Substitutions in a minibinder against a 4Fe-4S dicluster domain-containing protein

The target is a 4Fe-4S dicluster domain-containing protein from Paeniclostridium sordellii.

Target sequence: MIDNLGEKFKSKIKVDCTACKYCIPCPRGVNIPGCFEALNNASMFDDVESVKINMYKFIEENESDASMCIECGKCEAMCPQHINIIDKLKEVKYTFK

Starting binder sequence: SKEDEELIEIAYEIMKIILDELVEIGIKNKKTTFEFFDLSQKVKDEFIKKVSKKPEVQLILRFLWFAIFLKAMKRFRKLLKKLKQ

All structures and binding effects described here are computed predictions, not laboratory measurements.

Round 1. K44F and R62E enter the starting design, the initial reference. Binder K44, in helix 2, forms a salt bridge with target E37, while R62, in helix 3, grazes target T18, A19 and E37. The pair is predicted to leave a far poorer binder, with no reliable placement on the target. Removing both positive charges near target E37 and adding a negative one is a plausible cause.

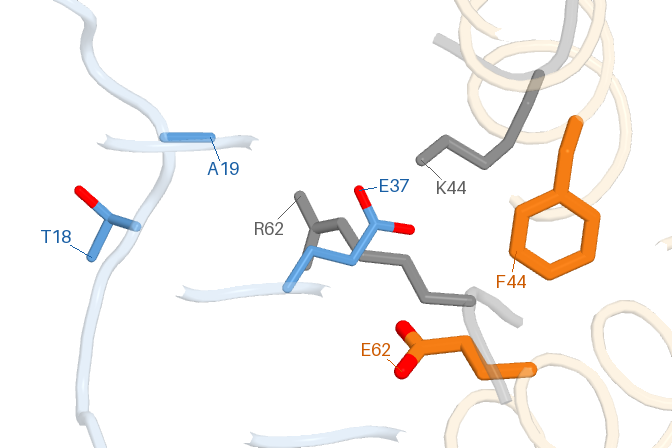
Binder R62E and K44F with target T18, A19 and E37, showing old side chains in gray, new ones in orange and target residues in blue. Throughout, dashed lines are the polar contacts of just the one model drawn; the discussion ignores those that don't recur across predictions.

Round 2. F63L and M73K both alter helix 3, where F63 lies against target F9, M44 and F45, and M73 against target F58. With these substitutions, predicted binding weakens sharply, and the model finds no convincing complex. Leucine may underfill the hydrophobic patch, and lysine brings charge to an aromatic contact; either could be responsible.

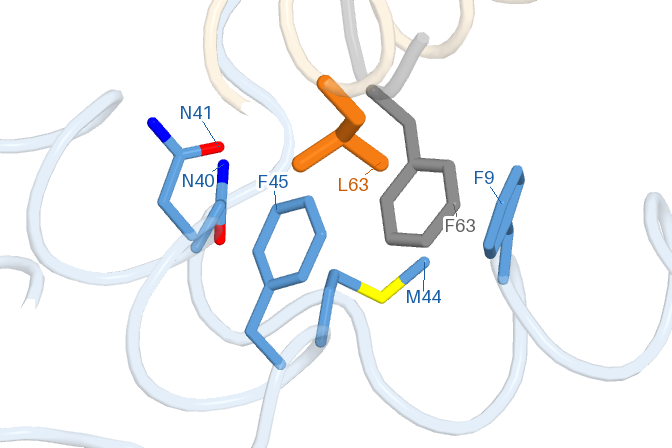
Binder F63L with target F9, N40, N41, M44 and F45.

Round 3. F37Y and F63W enlarge two binder rings: F37 in helix 2, which rests on target M55 and F58, and F63, on target F9, M44 and F45. The resulting sequence is predicted to bind more loosely. Y37 keeps its partners, but W63 loses target F45, and binder L59 and I60 come away from target I13 and F9. Tryptophan may be too bulky for its neighbors to stay seated, although the new tyrosine hydroxyl could also carry a cost.

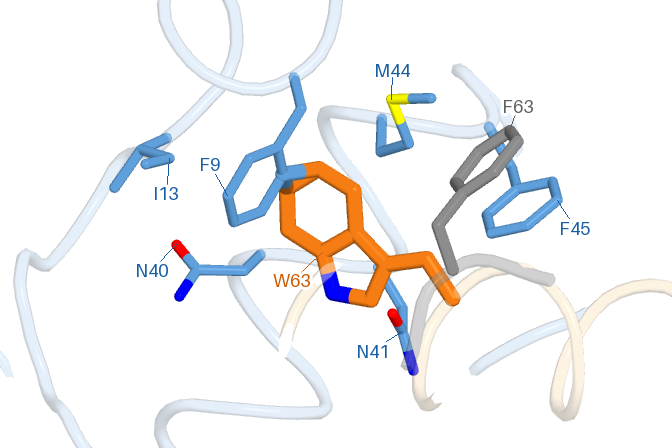
Binder F63W with target F9, I13, N40, N41, M44 and F45.

Round 4. T33E changes a helix 2 residue touching target F58, and I60M a helix 3 residue touching target F9. The variant is predicted to bind more avidly than the reference, and it becomes the new reference. Both side chains keep the same partners, while binder I8 loses target I2. Longer, more flexible side chains may settle better against the rings, but the contacts do not explain the gain or assign it to either substitution.

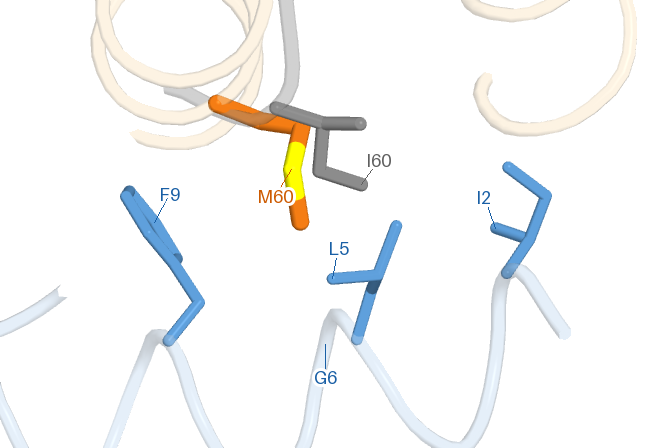
Binder I60M with target I2, L5, G6 and F9.

Round 5. E33W and F66V are built onto the reference, now carrying E33 and M60. Binder E33 touches target F58, and F66, in helix 3, spans target N41, F45, V51 and M55. The variant is predicted to be much the weaker binder and has no dependable docked structure. Valine probably cannot cover the surface that the ring does, and tryptophan may add crowding at position 33.

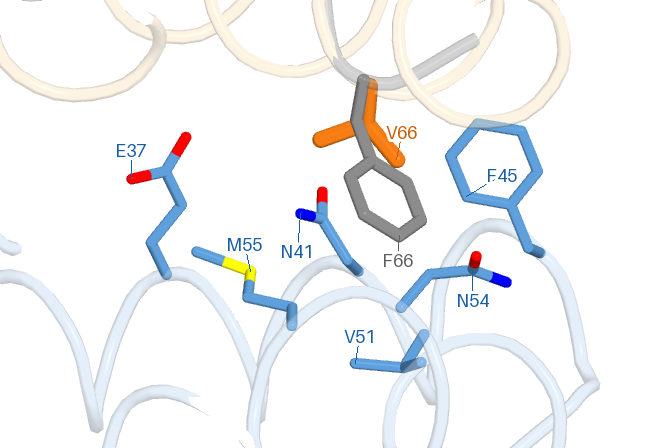
Binder F66V, laid onto the earlier design's pose, with target E37, N41, F45, V51, N54 and M55.

Round 6. E5D shortens a helix 1 residue that touches target I2 and sits near the negative charge of target D3. R77H replaces a helix 3 arginine that hydrogen bonds to target N54 and the backbone of I53. Against the reference, the pair is predicted to give a poorer binder. D5 loses I2 but stays near D3, and H77 makes no lasting contact. Histidine probably lacks the reach for arginine's hydrogen bonds, though both losses may matter.

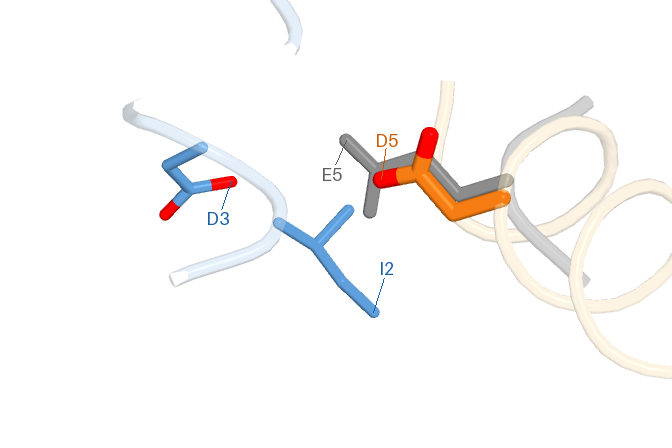
Binder E5D with target I2 and D3.

Round 7. E5I and Q58I put isoleucine in place of binder E5, beside target I2 and D3, and Q58, which brushes target T18 from helix 3. When both are introduced, binding is expected to weaken. I5 keeps I2 without the charge repulsion, I58 settles against T18, and binder Q41 and R62 gain polar bonds to target E37. These apparently helpful contacts leave the decline unexplained.

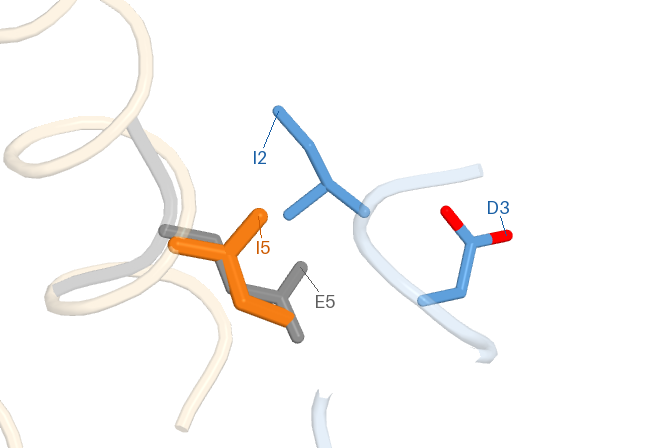
Binder E5I with target I2 and D3.

Round 8. E9F alters a helix 1 contact with target I2, and F66N replaces the ring covering target N41, F45, V51 and M55. This sequence is predicted to bind more loosely. The new binder F9 does not hold onto the target. N66 keeps target N41 and F45 and hydrogen bonds to E37, but gives up V51 and M55, while binder F69 and L70 pick up M55. The hydrogen bond seems a poor trade for broad hydrophobic cover.

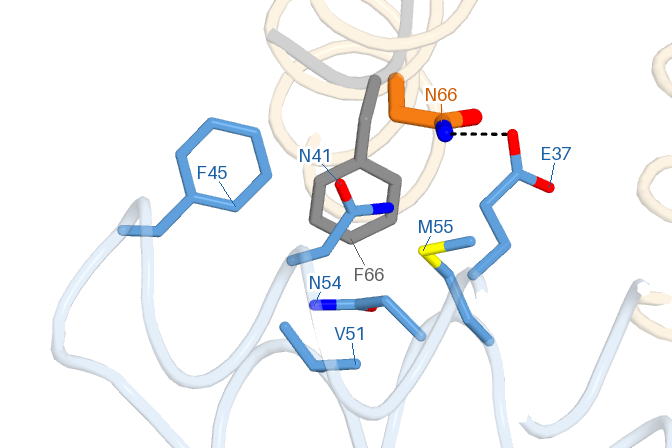
Binder F66N with target E37, N41, F45, V51, N54 and M55.

Round 9. E6K in helix 1 and E56D in helix 3 change binder residues that have no persistent contact with the target. The variant is expected to bind about as well as the reference, which stays in place. Neither new side chain engages the target, which may be why even a charge reversal is tolerated.

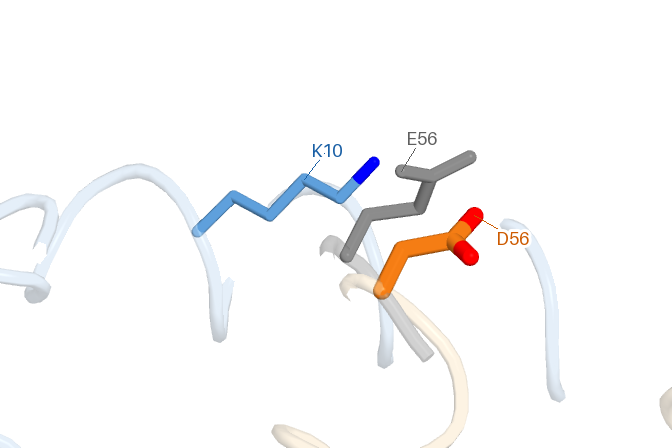
Binder E56D with target K10.

Round 10. F37L replaces the binder ring on target M55 and F58, and P55V a helix 3 proline against target T18. The variant is computed to be the weaker binder. V55 keeps T18, but L37 retains only F58, and binder F69 and M73 lose target N54 and F58, respectively. A new salt bridge from binder R62 to target E37 does not make up the difference. Leucine may cover too little, and removing proline may also alter the helix.

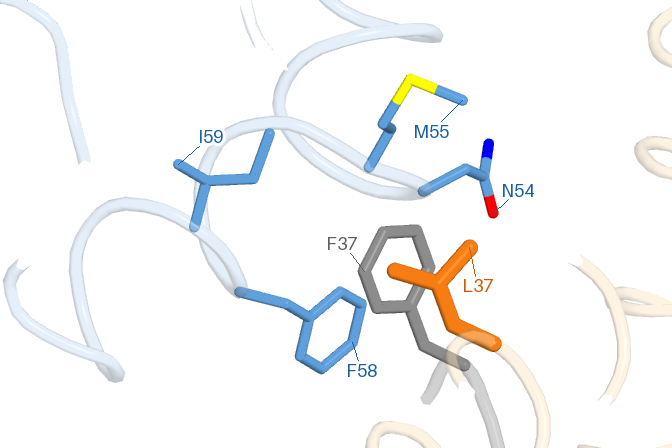
Binder F37L with target N54, M55, F58 and I59.

Round 11. R62V and L70D change helix 3, where R62 skims target T18, A19 and E37, and L70 lies on target F45 and N54. Together they are predicted to leave a poorer binder. V62 touches E37, and D70 hydrogen bonds to target S50 and N54 but loses F45. The new bonds may not repay the cost of shielding a carboxylate from water, and valine also removes a positive charge near E37.

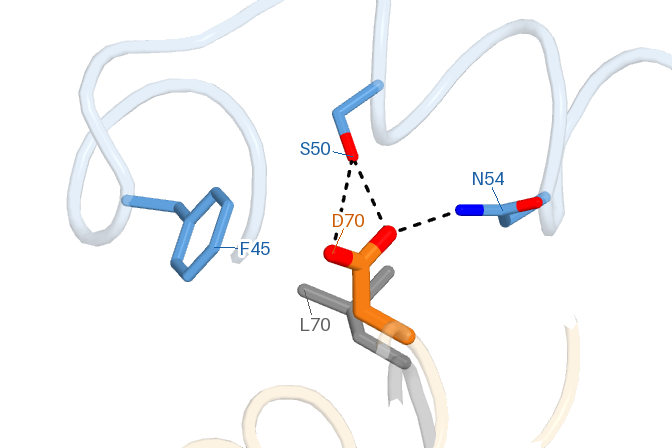
Binder L70D with target F45, S50 and N54.

Round 12. E9I and E33R replace binder glutamates that touch target I2 and F58, respectively. With this pair, modelled binding weakens. I9 loses its hold on the target, as phenylalanine did there, while R33 stays against F58. The lost I2 contact may matter, as may placing a positive charge near target K57.

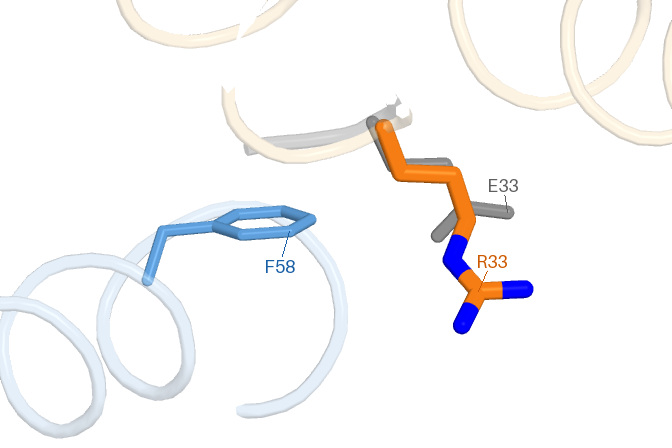
Binder E33R with target F58.

Round 13. F37M replaces the binder ring on target M55 and F58, and R77K the arginine bonded to target N54 and the I53 backbone. The sequence is predicted to bind far more loosely. M37 keeps both partners, but K77 only grazes I53 and N54, and binder F69 loses N54. Since lysine preserves the charge, arginine's hydrogen-bonding geometry may be what counts, though methionine may also be a poor stand-in for a flat ring.

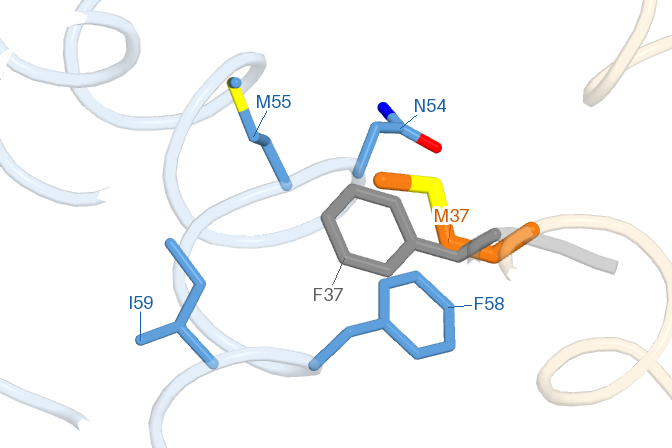
Binder F37M with target N54, M55, F58 and I59.

Round 14. F37I and F66W change the binder phenylalanines that share target M55; F37 also touches target F58, and F66 target N41, F45 and V51. The variant is expected to bind far less avidly than the reference. W66 keeps its partners and adds target N54, while I37 trades M55 for N54. Contacts shift along helix 2, and the salt bridge from binder D45 to target K21 breaks. The altered shapes appear to push the binder into a less favorable seating.

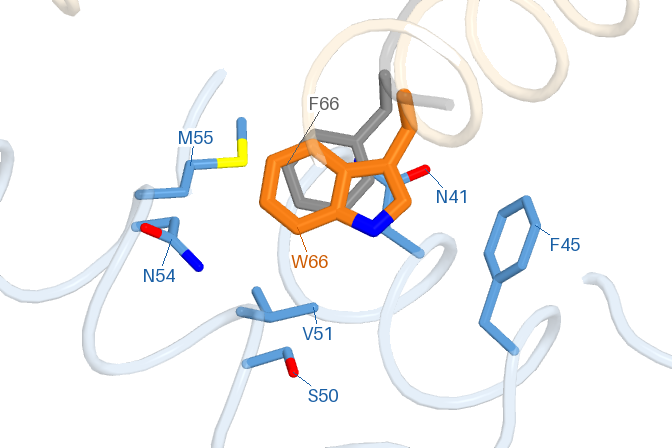
Binder F66W with target N41, F45, S50, V51, N54 and M55.

Round 15. F34L changes a helix 2 ring against target F58 and N62, and M60T a helix 3 contact with target F9. The variant is predicted to be the stronger binder and becomes the reference. L34 lies against target F58 and E61, T60 keeps F9, and binder D38 gains a hydrogen bond to target N62. The smaller leucine may make room for that bond, but its effect cannot be separated from threonine's.

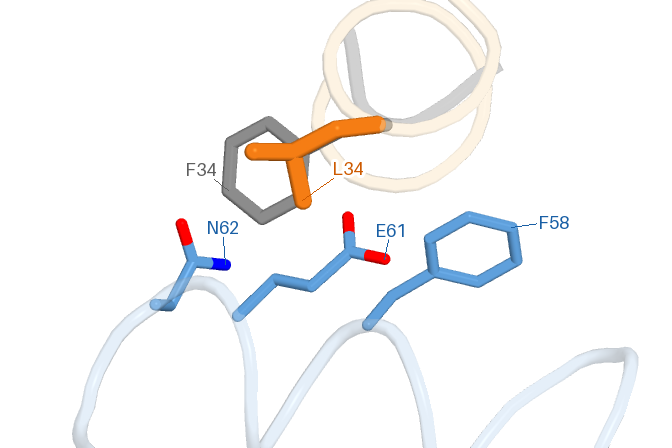
Binder F34L with target F58, E61 and N62.

Round 16. F37L and L70K enter the reference, now carrying E33, L34 and T60. Here binder F37 touches target M55, F58 and I59, and L70 touches target F45 and N54. The pair is predicted to give a far poorer binder. L37 again keeps only F58, K70 makes glancing contact with target F45, S50 and N54, and binder D38 loses its bond to target N62. Reduced hydrophobic cover at both positions is the likely cause.

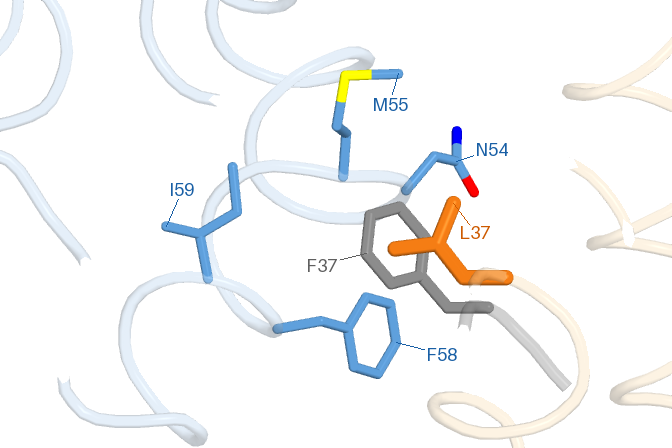
Binder F37L with target N54, M55, F58 and I59.

Round 17. I10E changes a helix 1 residue with no regular target contact, and L59I a helix 3 residue against target I13. With both introduced, binding is expected to stay about the same, and the reference is kept. E10 remains clear of the target and I59 still meets I13, suggesting that either hydrophobic shape serves there.

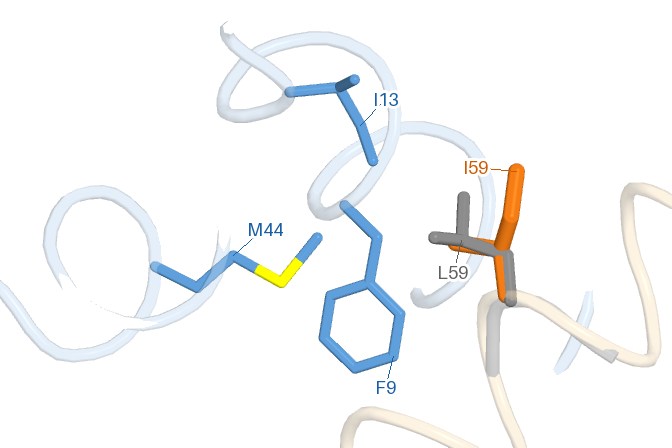
Binder L59I with target F9, I13 and M44.

Round 18. E56D and L59I are combined, at a binder position that does not consistently reach the target and one that touches target I13. Predicted tightness is essentially unchanged, so neither is carried forward. I59 keeps I13, and D56 now forms a salt bridge with target K10, while binder R62 loses a hydrogen bond to the target T18 backbone. The gain and loss may cancel, or both may be minor.

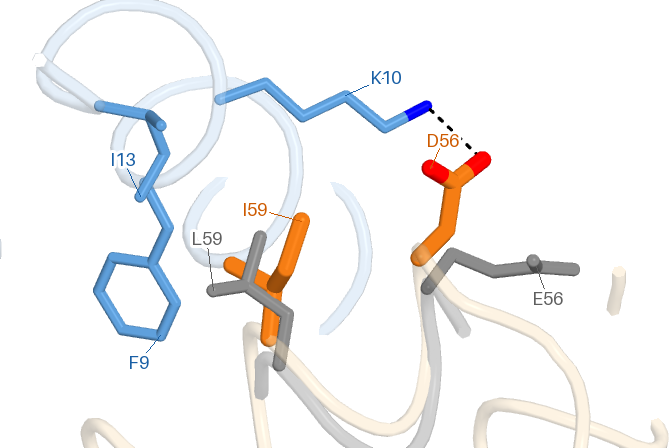
Binder L59I and E56D with target F9, K10 and I13.

Round 19. M15I changes a helix 1 residue that does not engage the target, and Q41E a helix 2 residue that brushes target E37 and M55. The variant is predicted to bind about as well as the reference, which is retained. I15 stays out of contact, and E41 brings negative charge near target E37. Binder R62 trades its bond to the target T18 backbone for contact with E37. Position 41 may be peripheral enough for the repulsion to cost little.

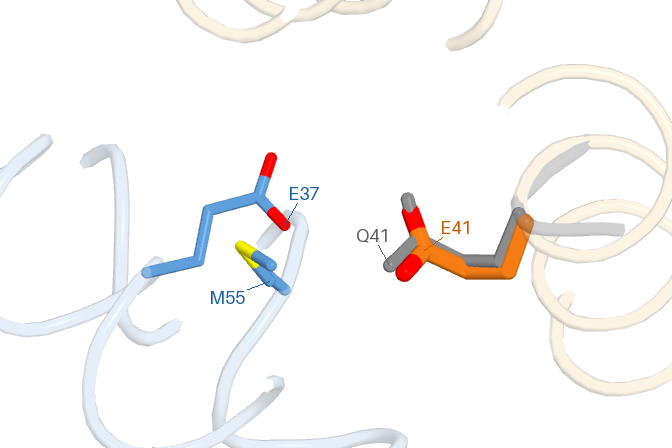
Binder Q41E with target E37 and M55.

The best design overall comes from round 15. It differs from the start by T33E, F34L and I60T, and is predicted to bind far better, with a confidently modelled interface.

Final binder sequence: SKEDEELIEIAYEIMKIILDELVEIGIKNKKTELEFFDLSQKVKDEFIKKVSKKPEVQLTLRFLWFAIFLKAMKRFRKLLKKLKQ

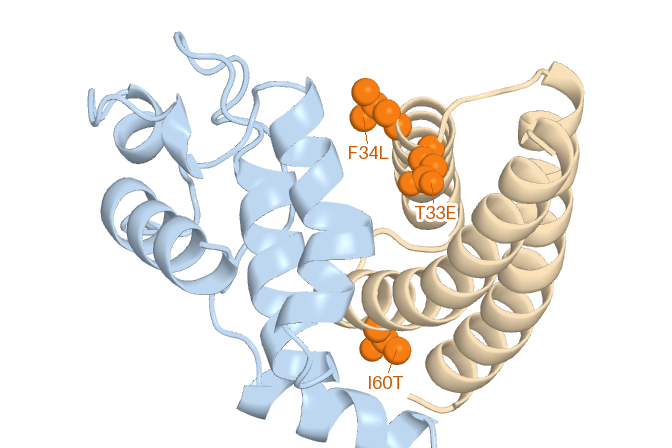
The whole final complex, with the target in pale blue, the binder in pale orange and side chains that differ from the start as orange spheres.

The predictions favor a hydrophobic core supplied by binder helices 2 and 3, although paired substitutions make each position's share an inference. Phenylalanine is preferred at binder 37 for target M55, F58 and I59, at 63 for target F9, M44 and F45, and at 66 for target N41, F45, V51 and M55. Every variant with a smaller or larger replacement at these positions is predicted to bind worse. Binder L70 and M73 extend this surface over target F45 and F58, and charges there are best avoided.

Around the core, the predictions favor binder R77 for hydrogen bonds to target I53 and N54, and K44 and R62 near target E37. Binder D45 pairs with target K21, and variants that keep E5 and E9 near the target's N-terminus fare better. The favored design also has binder E33 in a salt bridge with target K57, leucine at 34 beside the bond from D38 to target N62, and threonine at 60 against target F9. Binder position 59 accepts leucine or isoleucine, and the changes tried at 6, 10, 15, 41 and 56 appear neutral. Above all, the predictions favor preserving the fit of the core rings and avoiding trades of hydrophobic contact for new hydrogen bonds.